The target is the Na+-translocating membrane potential-generating system MpsC domain-containing protein.

Target sequence: MTKGQVEAQISEAISKFEFEHMGRGPERIRTIIFQDMIVIRIKGFLSVSEKSLSQTKEGVELVKRMRTALFENARDLLEETIKSVIDVDIISTYSDVSTRTGEKIIAIVADRDIEKTII

Starting antibody Fv, numbered sequentially along each chain: VH: EVQLVESGGGLVQPGGSLRLSCAASGYTLSEYVTHWVRQAPGKGLEWVGYNYPKIGSINYNEKFKGRFTISSDKSKNTAYLQMNSLRAEDTAVYYCSRHDGETDGLYWGQGTLVTVSS VL: DIQMTQSPSSLSASVGDRVTITCRASQAILIDLAWYQQKPGKAPKLLIYSGSSLHTGVPSRFSGSGSGTDFTLTISSLQPEDFATYYCQEQLSTVLTFGQGTKVEIK

Here is the predicted structure of the unmutated complex.
Amino acid sequence: MTKGQVEAQISEAISKFEFEHMGRGPERIRTIIFQDMIVIRIKGFLSVSEKSLSQTKEGVELVKRMRTALFENARDLLEETIKSVIDVDIISTYSDVSTRTGEKIIAIVADRDIEKTII
Amino acid sequence: EVQLVESGGGLVQPGGSLRLSCAASGYTLSEYVTHWVRQAPGKGLEWVGYNYPKIGSINYNEKFKGRFTISSDKSKNTAYLQMNSLRAEDTAVYYCSRHDGETDGLYWGQGTLVTVSS
Amino acid sequence: DIQMTQSPSSLSASVGDRVTITCRASQAILIDLAWYQQKPGKAPKLLIYSGSSLHTGVPSRFSGSGSGTDFTLTISSLQPEDFATYYCQEQLSTVLTFGQGTKVEIK
């Protein structure tokens, strides 16, 4: 598979993961593999309620705390989802939501250069 | 502009089968989640399942697994609920619905009545 | 796996009365809650979304409040056209979970 085909497969797998386990299907998802990293950018992630809450400092805090807790509870399944597409071990994962744009970013660090493992 | 129209309801004998249709207009059905919800006479709303064709996700209320199948036809912009091995307790009005991105609420069809009776 | 518990299951009230309906989620859902009105023979109609936001065209006598697990729908002055069944629905998950409904009867 090409790098672009692997990136597309990760995007498809993450779209399904996000809908089924995080409660929201993204409007648009983009995946970039760079060396040992996978960066996933998810547009249209936050709900109407979460955008409404984000109009205040207190609301932003609640949204970020909830989304962090949901991510931490689903971290292992997210890593399994990535490993179903690429044969690497995962060192670390990171996630945050932008309450200004309603986007989510996920960063994943693998144990090796992913680009060199792709056939 | 968004409209959903259910059809295919009617009277059917126990053990029989029926296919309901949900014709969508004003949007591309395959780009959105379509839910099926039913309501028995005098009872509350009961979720049956969804289909999200864009990402290939289908899920059912455990109560209906094995008897009900949700599908869609992209060329007809139509969702389907195939109901098999029907029982008297399946008598209900069946609705299809779609998520509204402005409210996170639902667009509803008018419903179609299924009566399962001898 | 969110459960929605509505109270009461039914009530009778007079025109002009203040009516309060409650809904409790089995886990925190922030403000991800909608209220629907359903009249006999009709599909449900959205009244309130995101806990307290009034849907377009809904009379101002309807209001929603609450966050986390406990939510309330209030009708400040009941009108004859408010005879209906009211449902809460959590807006957090992809599975649709409704409360069991509250039937409001007007004497």
């Amino acid at each position: 598979m090409t790098k672009g085909q692997v990136e597309a497969q990760i995007s498809e797998a993450i779209s399904k993961f996000e809908f089924e386990h995080m409660g929201r299907g993204p409007e648009r998802i983009r995946t970039i593999i760079f060396q040992d990293m996978i960066v996933i950018r998810i547009k249209g992630f936050l709900s109407v309620s979460e955008k409404s809450l984000s109009q205040t400092k207190e609301g932003v805090e609640l949204v970020k705390r909830m989304r962090t807790a949901l991510f931490e509870n689903a971290r292992d399944l997210l890593e399994e989802t990535i490993k179903s597409v690429i044969d690497v071990d995962i060192i670390s994962t990171y996630s945050d939501v932008s309450t200004r744009t309603g986007e989510k970013i996920i960063a994943i660090v693998a144990d090796r250069d992913i680009e060199k493992t792709i056939i | 502009e968004v409209q959903l129209v259910e059809s295919g309801g009617g009277l059917v004998q126990p053990g029989g089968s029926l296919r309901l249709s949900c014709a969508a207009s004003g949007y591309t059905l395959s780009e959105y989640v379509t839910h099926w919800v039913r309501q028995a006479p005098g009872k509350g709303l009961e979720w049956v399942g969804y289909n999200y064709p864009k990402i290939g996700s289908i899920n059912y209320n455990e109560k209906f697994k094995g008897r009900f199948t949700i599908s869609s036809d992209k060329s007809k912009n139509t969702a389907y609920l195939q109901m098999n091995s029907l029982r008297a307790e399946d008598t209900a009005v069946y609705y299809c619905s779609r998520h509204d991105g402005e409210t996170d609420g639902l667009y509803w069809g008018q419903g179609t009545l299924v009566t399962v009776s001898s | 796996d969110i459960q929605m518990t509505q109270s009461p299951s039914s009530l009778s009230a007079s025109v002009g009365d203040r009516v309060t309906i409650t809904c409790r989620a089995s886990q925190a859902i922030l403000i991800d809650l909608a209220w629907y009105q359903q009249k006999p023979g009709k599909a449900p109609k959205l009244l309130i979304y995101s806990g307290s936001s009034l849907h377009t065209g809904v009379p101002s006598r309807f209001s929603g409040s609450g966050s986390g697990t406990d939510f309330t729908l209030t009708i400040s002055s009941l009108q004859p056209e408010d005879f209906a069944t009211y449902y809460c629905q959590e807006q957090l998950s992809t599975v649709l979970t409704f409360g069991q409904g509250t039937k409001v009867e007007i004497k």

All structures and changes in binding described here come from prediction, not measurement.

## Mutant 1: four loop positions

Heavy-chain p.Ser57Ala and p.Gly101Glu accompany light-chain p.Leu30Ser and p.Thr94Ser. Heavy-chain Ser57 lies against target Phe19 and hydrogen-bonds to Glu20, while Gly101 grazes target Val48. Light-chain Leu30 packs against target Leu53 and Met66, and Thr94 against target Phe19 and Gly23.

Predicted affinity following these replacements turns out far lower, and the starting sequence remains the parent. The antibody cannot be placed reliably on the target. Losing leucine's hydrophobic packing is a plausible cause, but no replacement can be singled out.

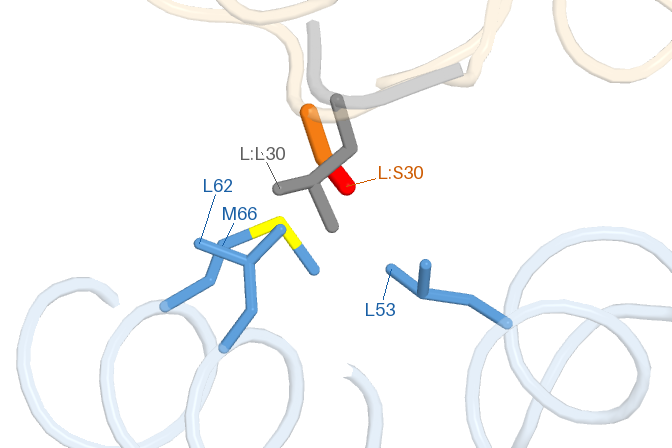
Light-chain p.Leu30Ser near target Leu53, Leu62 and Met66, with the old side chain gray, the new one orange and target residues blue. Dashes in these pictures mark polar contacts in a single prediction; the text goes by what most predictions agree on, which may be fewer bonds.

## Mutant 2: heavy-chain position 57

Heavy-chain p.Ser57Tyr puts an aromatic ring in CDR-H2, where serine touches target Phe19 and Glu20.

The predicted consequence is greatly weakened binding, so the parent sequence stays. Again no dependable complex emerges. Tyrosine is probably too large for the space beside this target helix.

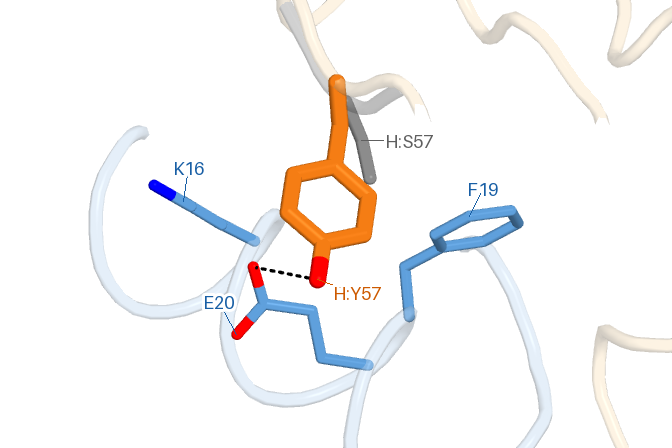
Heavy-chain p.Ser57Tyr with target Lys16, Phe19 and Glu20.

## Mutant 3: heavy-chain position 103

Heavy-chain p.Thr103Val exchanges a hydroxyl for a methyl group at a CDR-H3 residue that only brushes target Val48.

This variant is expected to lose affinity and is set aside. The valine makes no lasting contact. Heavy-chain Asp104 loses its hydrogen bond to the target Val48 backbone, and light-chain Ile31 and Tyr49 lose their packing on target Leu53 and Val48, respectively. The threonine hydroxyl may help hold the loop in a shape that supports these contacts.

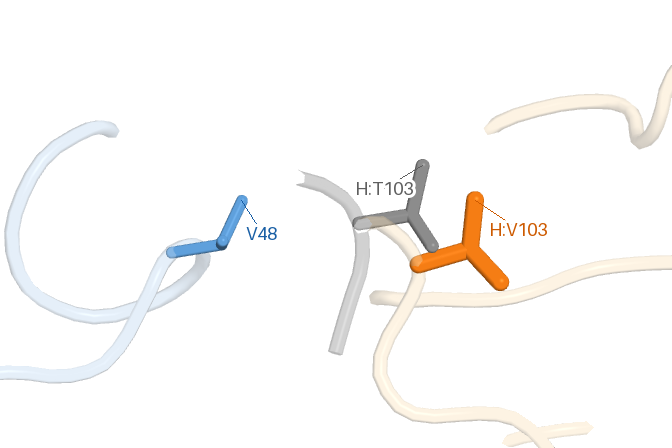
Heavy-chain p.Thr103Val with target Val48.

## Mutant 4: light-chain position 94

Light-chain p.Thr94Ser removes a methyl group from the CDR-L3 residue resting on target Phe19 and Gly23.

Computed binding goes up, and the mutant becomes the parent sequence. Serine keeps the Phe19 contact but no longer packs against Gly23. The contacts do not explain the gain, although an unbranched side chain may fit more easily. This replacement also appeared in mutant 1, showing how a combination can conceal a useful change.

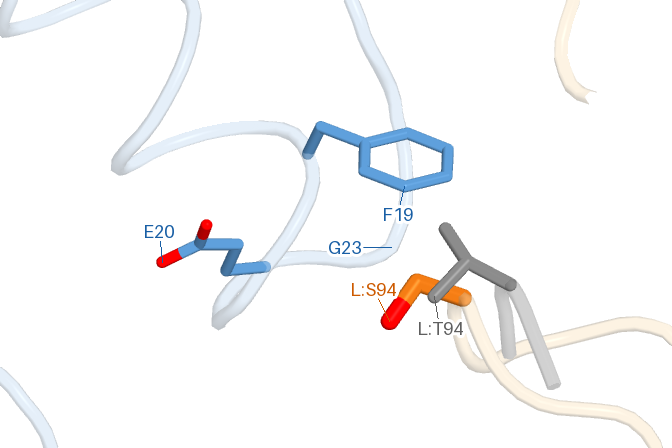
Light-chain p.Thr94Ser with target Phe19, Glu20 and Gly23.

## Mutant 5: light-chain position 32

Light-chain p.Asp32Ser shortens and neutralizes a CDR-L1 residue that hydrogen-bonds to target Ser47 and Ser49 in the parent sequence.

Predicted affinity turns out much higher, and the replacement is carried forward. Serine gives up those hydrogen bonds and just reaches target Ser49. Burying a carboxylate means stripping away its water, and the aspartate's bonds may not have repaid that cost.

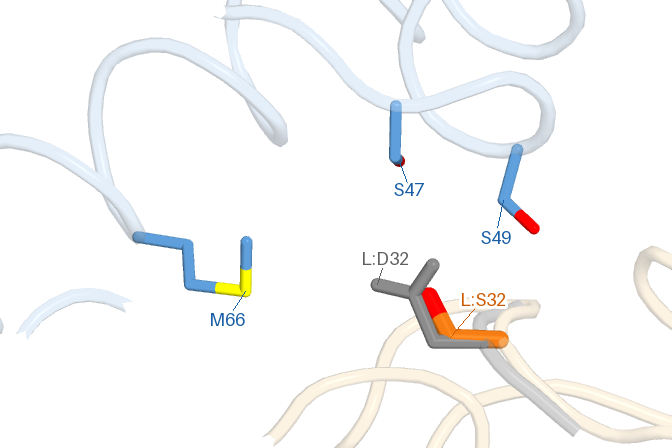
Light-chain p.Asp32Ser with target Ser47, Ser49 and Met66.

## Mutant 6: light-chain position 94

Light-chain p.Ser94Gly removes the side chain that packs against target Phe19.

The modelled consequence is sharply weakened binding, and serine is retained. Glycine hardly meets target Phe19 and Gly23, and heavy-chain Ser57 loses its packing against target Glu20. Since serine outperforms both threonine and glycine, the site seems to need a small side chain. Glycine may also loosen the loop.

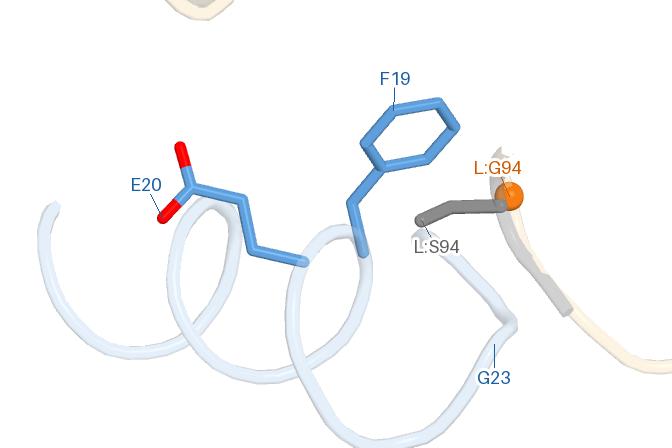
Light-chain p.Ser94Gly with target Phe19, Glu20 and Gly23.

## Mutant 7: heavy-chain position 56

Heavy-chain p.Gly56Asn adds a polar side chain in CDR-H2, where glycine has only a glancing contact with target Lys16.

The variant is predicted to keep about the affinity of the parent sequence and is not adopted. Asparagine is equally remote from Lys16, suggesting a position at the rim of the interface.

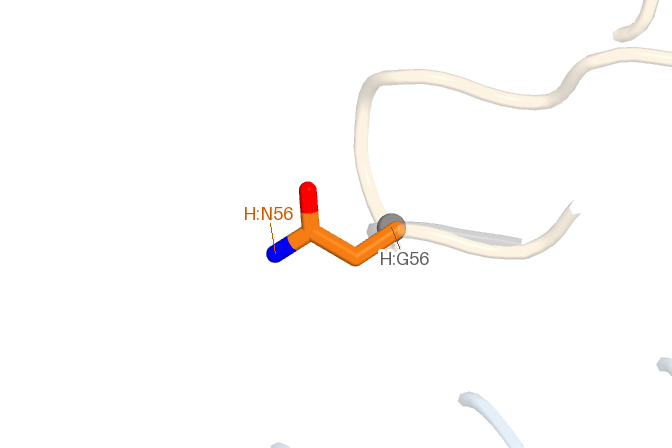
Heavy-chain p.Gly56Asn, with no target residue near enough to be drawn.

## Mutant 8: four loop positions

Heavy-chain p.Gly56Glu and p.Asp104Ser join light-chain p.Leu30Met and p.Ser93Ile. Heavy-chain Gly56 grazes target Lys16, while Asp104 forms a salt bridge with target Arg24, packs against Val48 and hydrogen-bonds to its backbone. Light-chain Leu30 now nestles among target Leu53, Leu62, Val63 and Met66, and Ser93 skims target Gly23.

Computed binding is far down, leaving the parent sequence in place. No trustworthy arrangement of the complex is found. Replacing the well-connected aspartate or leucine could be responsible, but the effects cannot be separated.

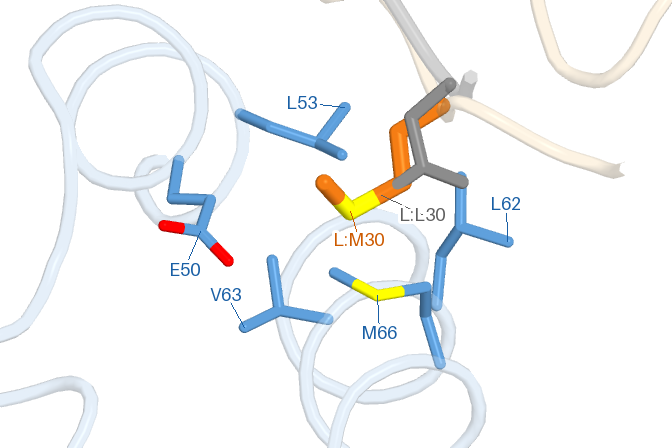
Light-chain p.Leu30Met with target Glu50, Leu53, Leu62, Val63 and Met66.

## Mutant 9: heavy-chain position 57

Heavy-chain p.Ser57Ala removes the hydroxyl from a residue that both packs against target Glu20 and hydrogen-bonds to it.

Predicted affinity turns out essentially unchanged, and the parent sequence keeps serine. Alanine still packs against Glu20, while light-chain Ser94 gains a hydrogen bond to the target Phe19 backbone, possibly offsetting the lost one. Taken with the tyrosine result, this suggests that small size matters more here than the hydroxyl.

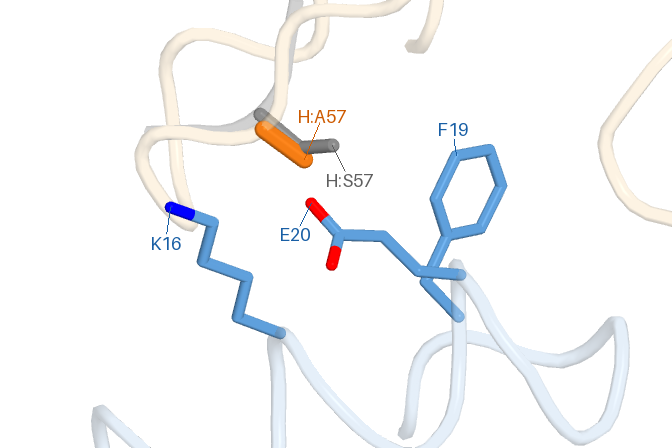
Heavy-chain p.Ser57Ala with target Lys16, Phe19 and Glu20.

## Mutant 10: light-chain position 49

Light-chain p.Tyr49Met alters a framework residue that leans on target Val48.

The expected consequence is weakened binding, so tyrosine stays. Methionine makes no consistent contact with the target. A rigid, flat ring probably covers the valine better than a flexible chain does, even though both are hydrophobic.

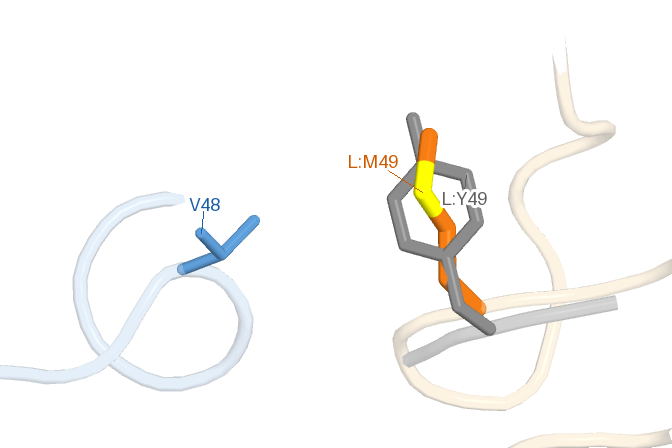
Light-chain p.Tyr49Met with target Val48.

## Mutant 11: light-chain position 32

Light-chain p.Ser32Arg places a long, positive side chain where serine lightly touches target Ser49.

This variant is predicted to lose much affinity and is dropped. Arginine hydrogen-bonds to target Ser47 but comes close to the positive charges of target Arg24 and Arg67. Heavy-chain Asp104 and light-chain Tyr49 lose their hydrogen bond and packing, respectively, at target Val48, and light-chain Ser50 loses its bond to target Ser49. Repulsion and crowding are likely causes. With aspartate also inferior to serine, the site appears to prefer a small, neutral residue.

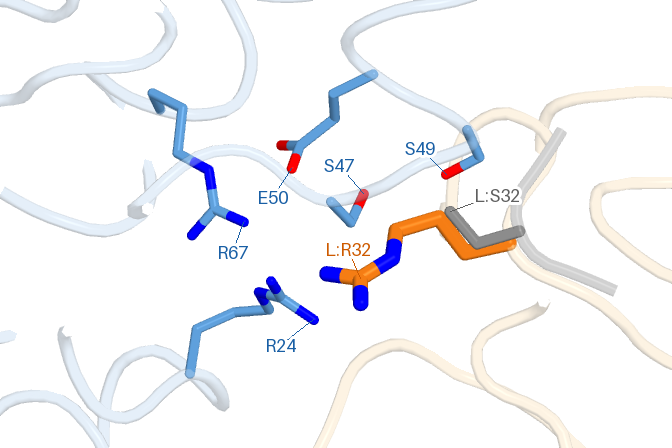
Light-chain p.Ser32Arg with target Arg24, Ser47, Ser49, Glu50 and Arg67.

## Mutant 12: CDR-H3 and CDR-L3

Heavy-chain p.His99Lys, p.Asp100Asn and p.Gly101Asp are combined with light-chain p.Leu92Phe. Heavy-chain His99 and Gly101 graze target Arg24 and Val48, respectively, and Asp100 has no stable contact. Light-chain Leu92 packs against target Met66.

Modelled binding is up, and all four replacements enter the parent sequence. Light-chain Phe92 reaches target Leu70 as well as Met66. Heavy-chain Lys99 and Asn100 make no persistent contact, Asp101 only brushes target Val48, and Asp104 loses its bond to that residue's backbone. Wider hydrophobic coverage by phenylalanine may explain the gain, but it is not tested alone, and the heavy-chain changes could contribute through loop shape.

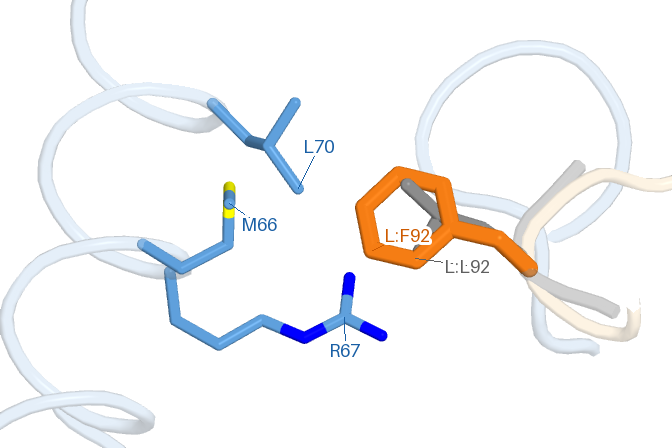
Light-chain p.Leu92Phe with target Met66, Arg67 and Leu70.

## Mutant 13: heavy-chain position 56

Heavy-chain p.Gly56Pro constrains the backbone at the glycine lying just within reach of target Lys16.

Predicted affinity turns out about the same, and the parent sequence stands. The proline backbone accepts a hydrogen bond from Lys16, while heavy-chain Ile55 and Ser57 gain packing against target Lys16 and Phe19, respectively. Such additions at the rim may be worth little, consistent with the neutral result for asparagine.

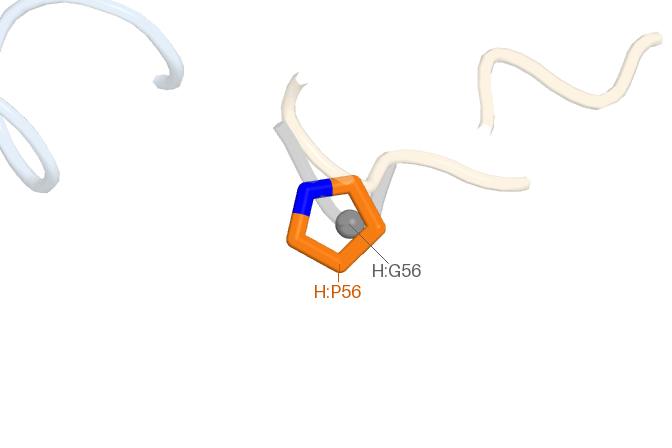
Heavy-chain p.Gly56Pro, with no target residue close enough to appear.

## Mutant 14: light-chain position 93

Light-chain p.Ser93Val introduces a branched, nonpolar residue where serine skims target Gly23.

The computed consequence is preserved binding, and the replacement is not taken forward. Valine's contact with Gly23 is just as faint, so it probably buries too little surface to matter.

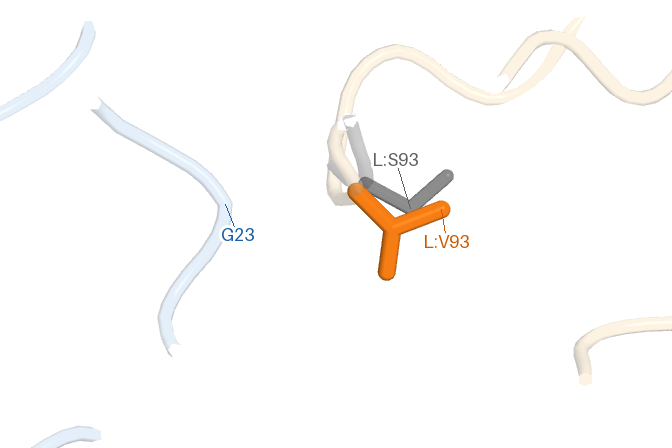
Light-chain p.Ser93Val with target Gly23.

## Mutant 15: heavy-chain position 104

Heavy-chain p.Asp104Trp replaces a CDR-H3 residue whose remaining contact in the parent sequence is packing against target Val48.

The variant is expected to suffer a large loss of affinity, and aspartate is kept. Tryptophan spreads over target Arg24, Ser47 and Val48, but light-chain Tyr49 loses its hold on Val48. The bulky ring may displace that tyrosine, and it removes a negative charge near Arg24.

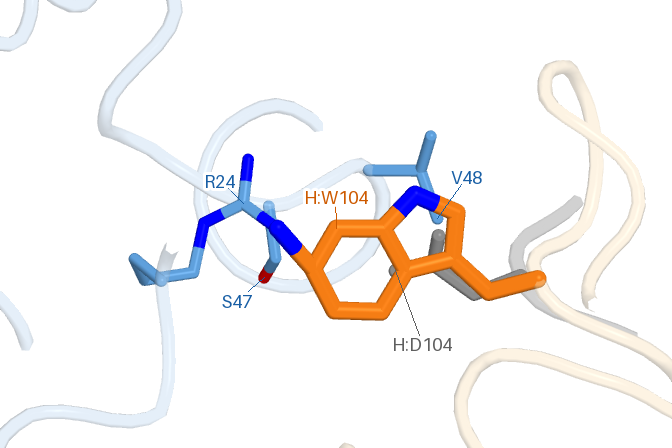
Heavy-chain p.Asp104Trp with target Arg24, Ser47 and Val48.

## Mutant 16: four loop positions

Heavy-chain p.Ile55Gln, p.Ser57Lys and p.Thr103Ile accompany light-chain p.Ser94Val. Heavy-chain Ile55 packs against target Ser15 and Phe19, Ser57 hydrogen-bonds to and packs against target Glu20, and Thr103 grazes target Val48. Light-chain Ser94 rests on target Phe19.

Predicted binding is far below that of the parent sequence, which is retained. The complex has no reliable modelled structure. Enlarging heavy-chain 57 and light-chain 94 while making heavy-chain 55 polar may disrupt the fit around target Phe19, although no single cause is established.

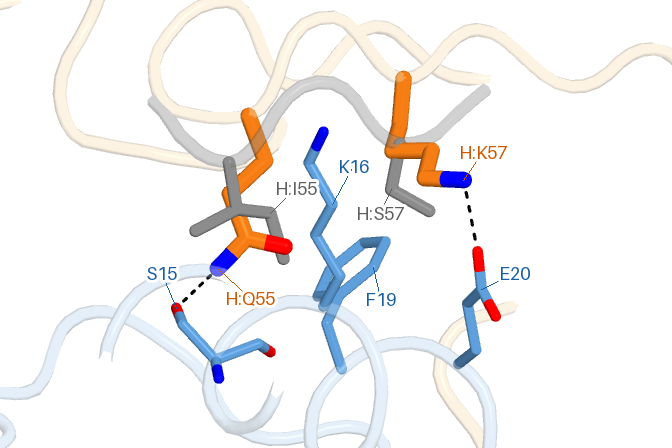
Heavy-chain p.Ile55Gln and p.Ser57Lys with target Ser15, Lys16, Phe19 and Glu20.

## What the target asks of a binder

The best design is mutant 12, which carries heavy-chain p.His99Lys, p.Asp100Asn and p.Gly101Asp with light-chain p.Asp32Ser, p.Leu92Phe and p.Thr94Ser. It is predicted to bind far better than the starting antibody, with a confidently modelled interface.

Its sequence: VH: EVQLVESGGGLVQPGGSLRLSCAASGYTLSEYVTHWVRQAPGKGLEWVGYNYPKIGSINYNEKFKGRFTISSDKSKNTAYLQMNSLRAEDTAVYYCSRKNDETDGLYWGQGTLVTVSS VL: DIQMTQSPSSLSASVGDRVTITCRASQAILISLAWYQQKPGKAPKLLIYSGSSLHTGVPSRFSGSGSGTDFTLTISSLQPEDFATYYCQEQFSSVLTFGQGTKVEIK

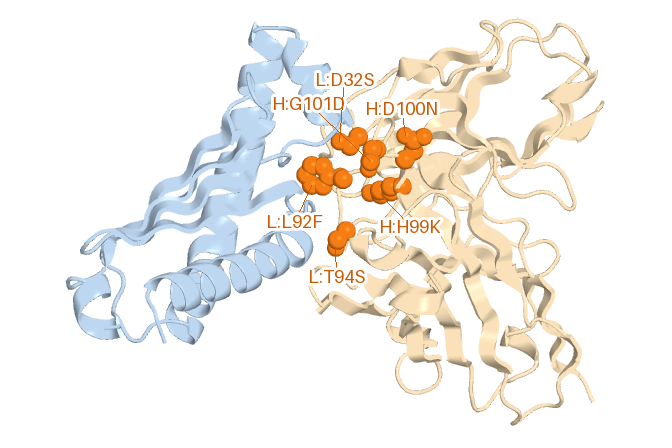
The whole final complex, with the target pale blue, the binder pale orange and side chains that differ from the start shown as orange spheres.

The predictions favor close packing on three target patches. Target Phe19 is enclosed by heavy-chain Val33, Tyr50, Tyr52 and Ile55, none of which is varied alone. Beside them, small residues fare best: serine at light-chain 94 and serine or alanine at heavy-chain 57.

The helical surface formed by target Leu53, Leu62, Val63, Met66 and Leu70 takes hydrophobic side chains, supplied by light-chain Leu30, Ile31 and Phe92.

Around target Val48 and Ser49, the predictions favor tyrosine at light-chain 49, a small neutral residue at light-chain 32, and aspartate over tryptophan at heavy-chain 104. Light-chain Ser50 provides a hydrogen bond to target Ser49, and heavy-chain Thr103 appears to offer indirect support. Heavy-chain 56 and light-chain 93 tolerate the single replacements tried, without benefit.

The predictions argue against bulk at heavy-chain 57 and 104, either charge at light-chain 32, and glycine at light-chain 94. Here, a comfortable fit appears to count for more than added hydrogen bonds.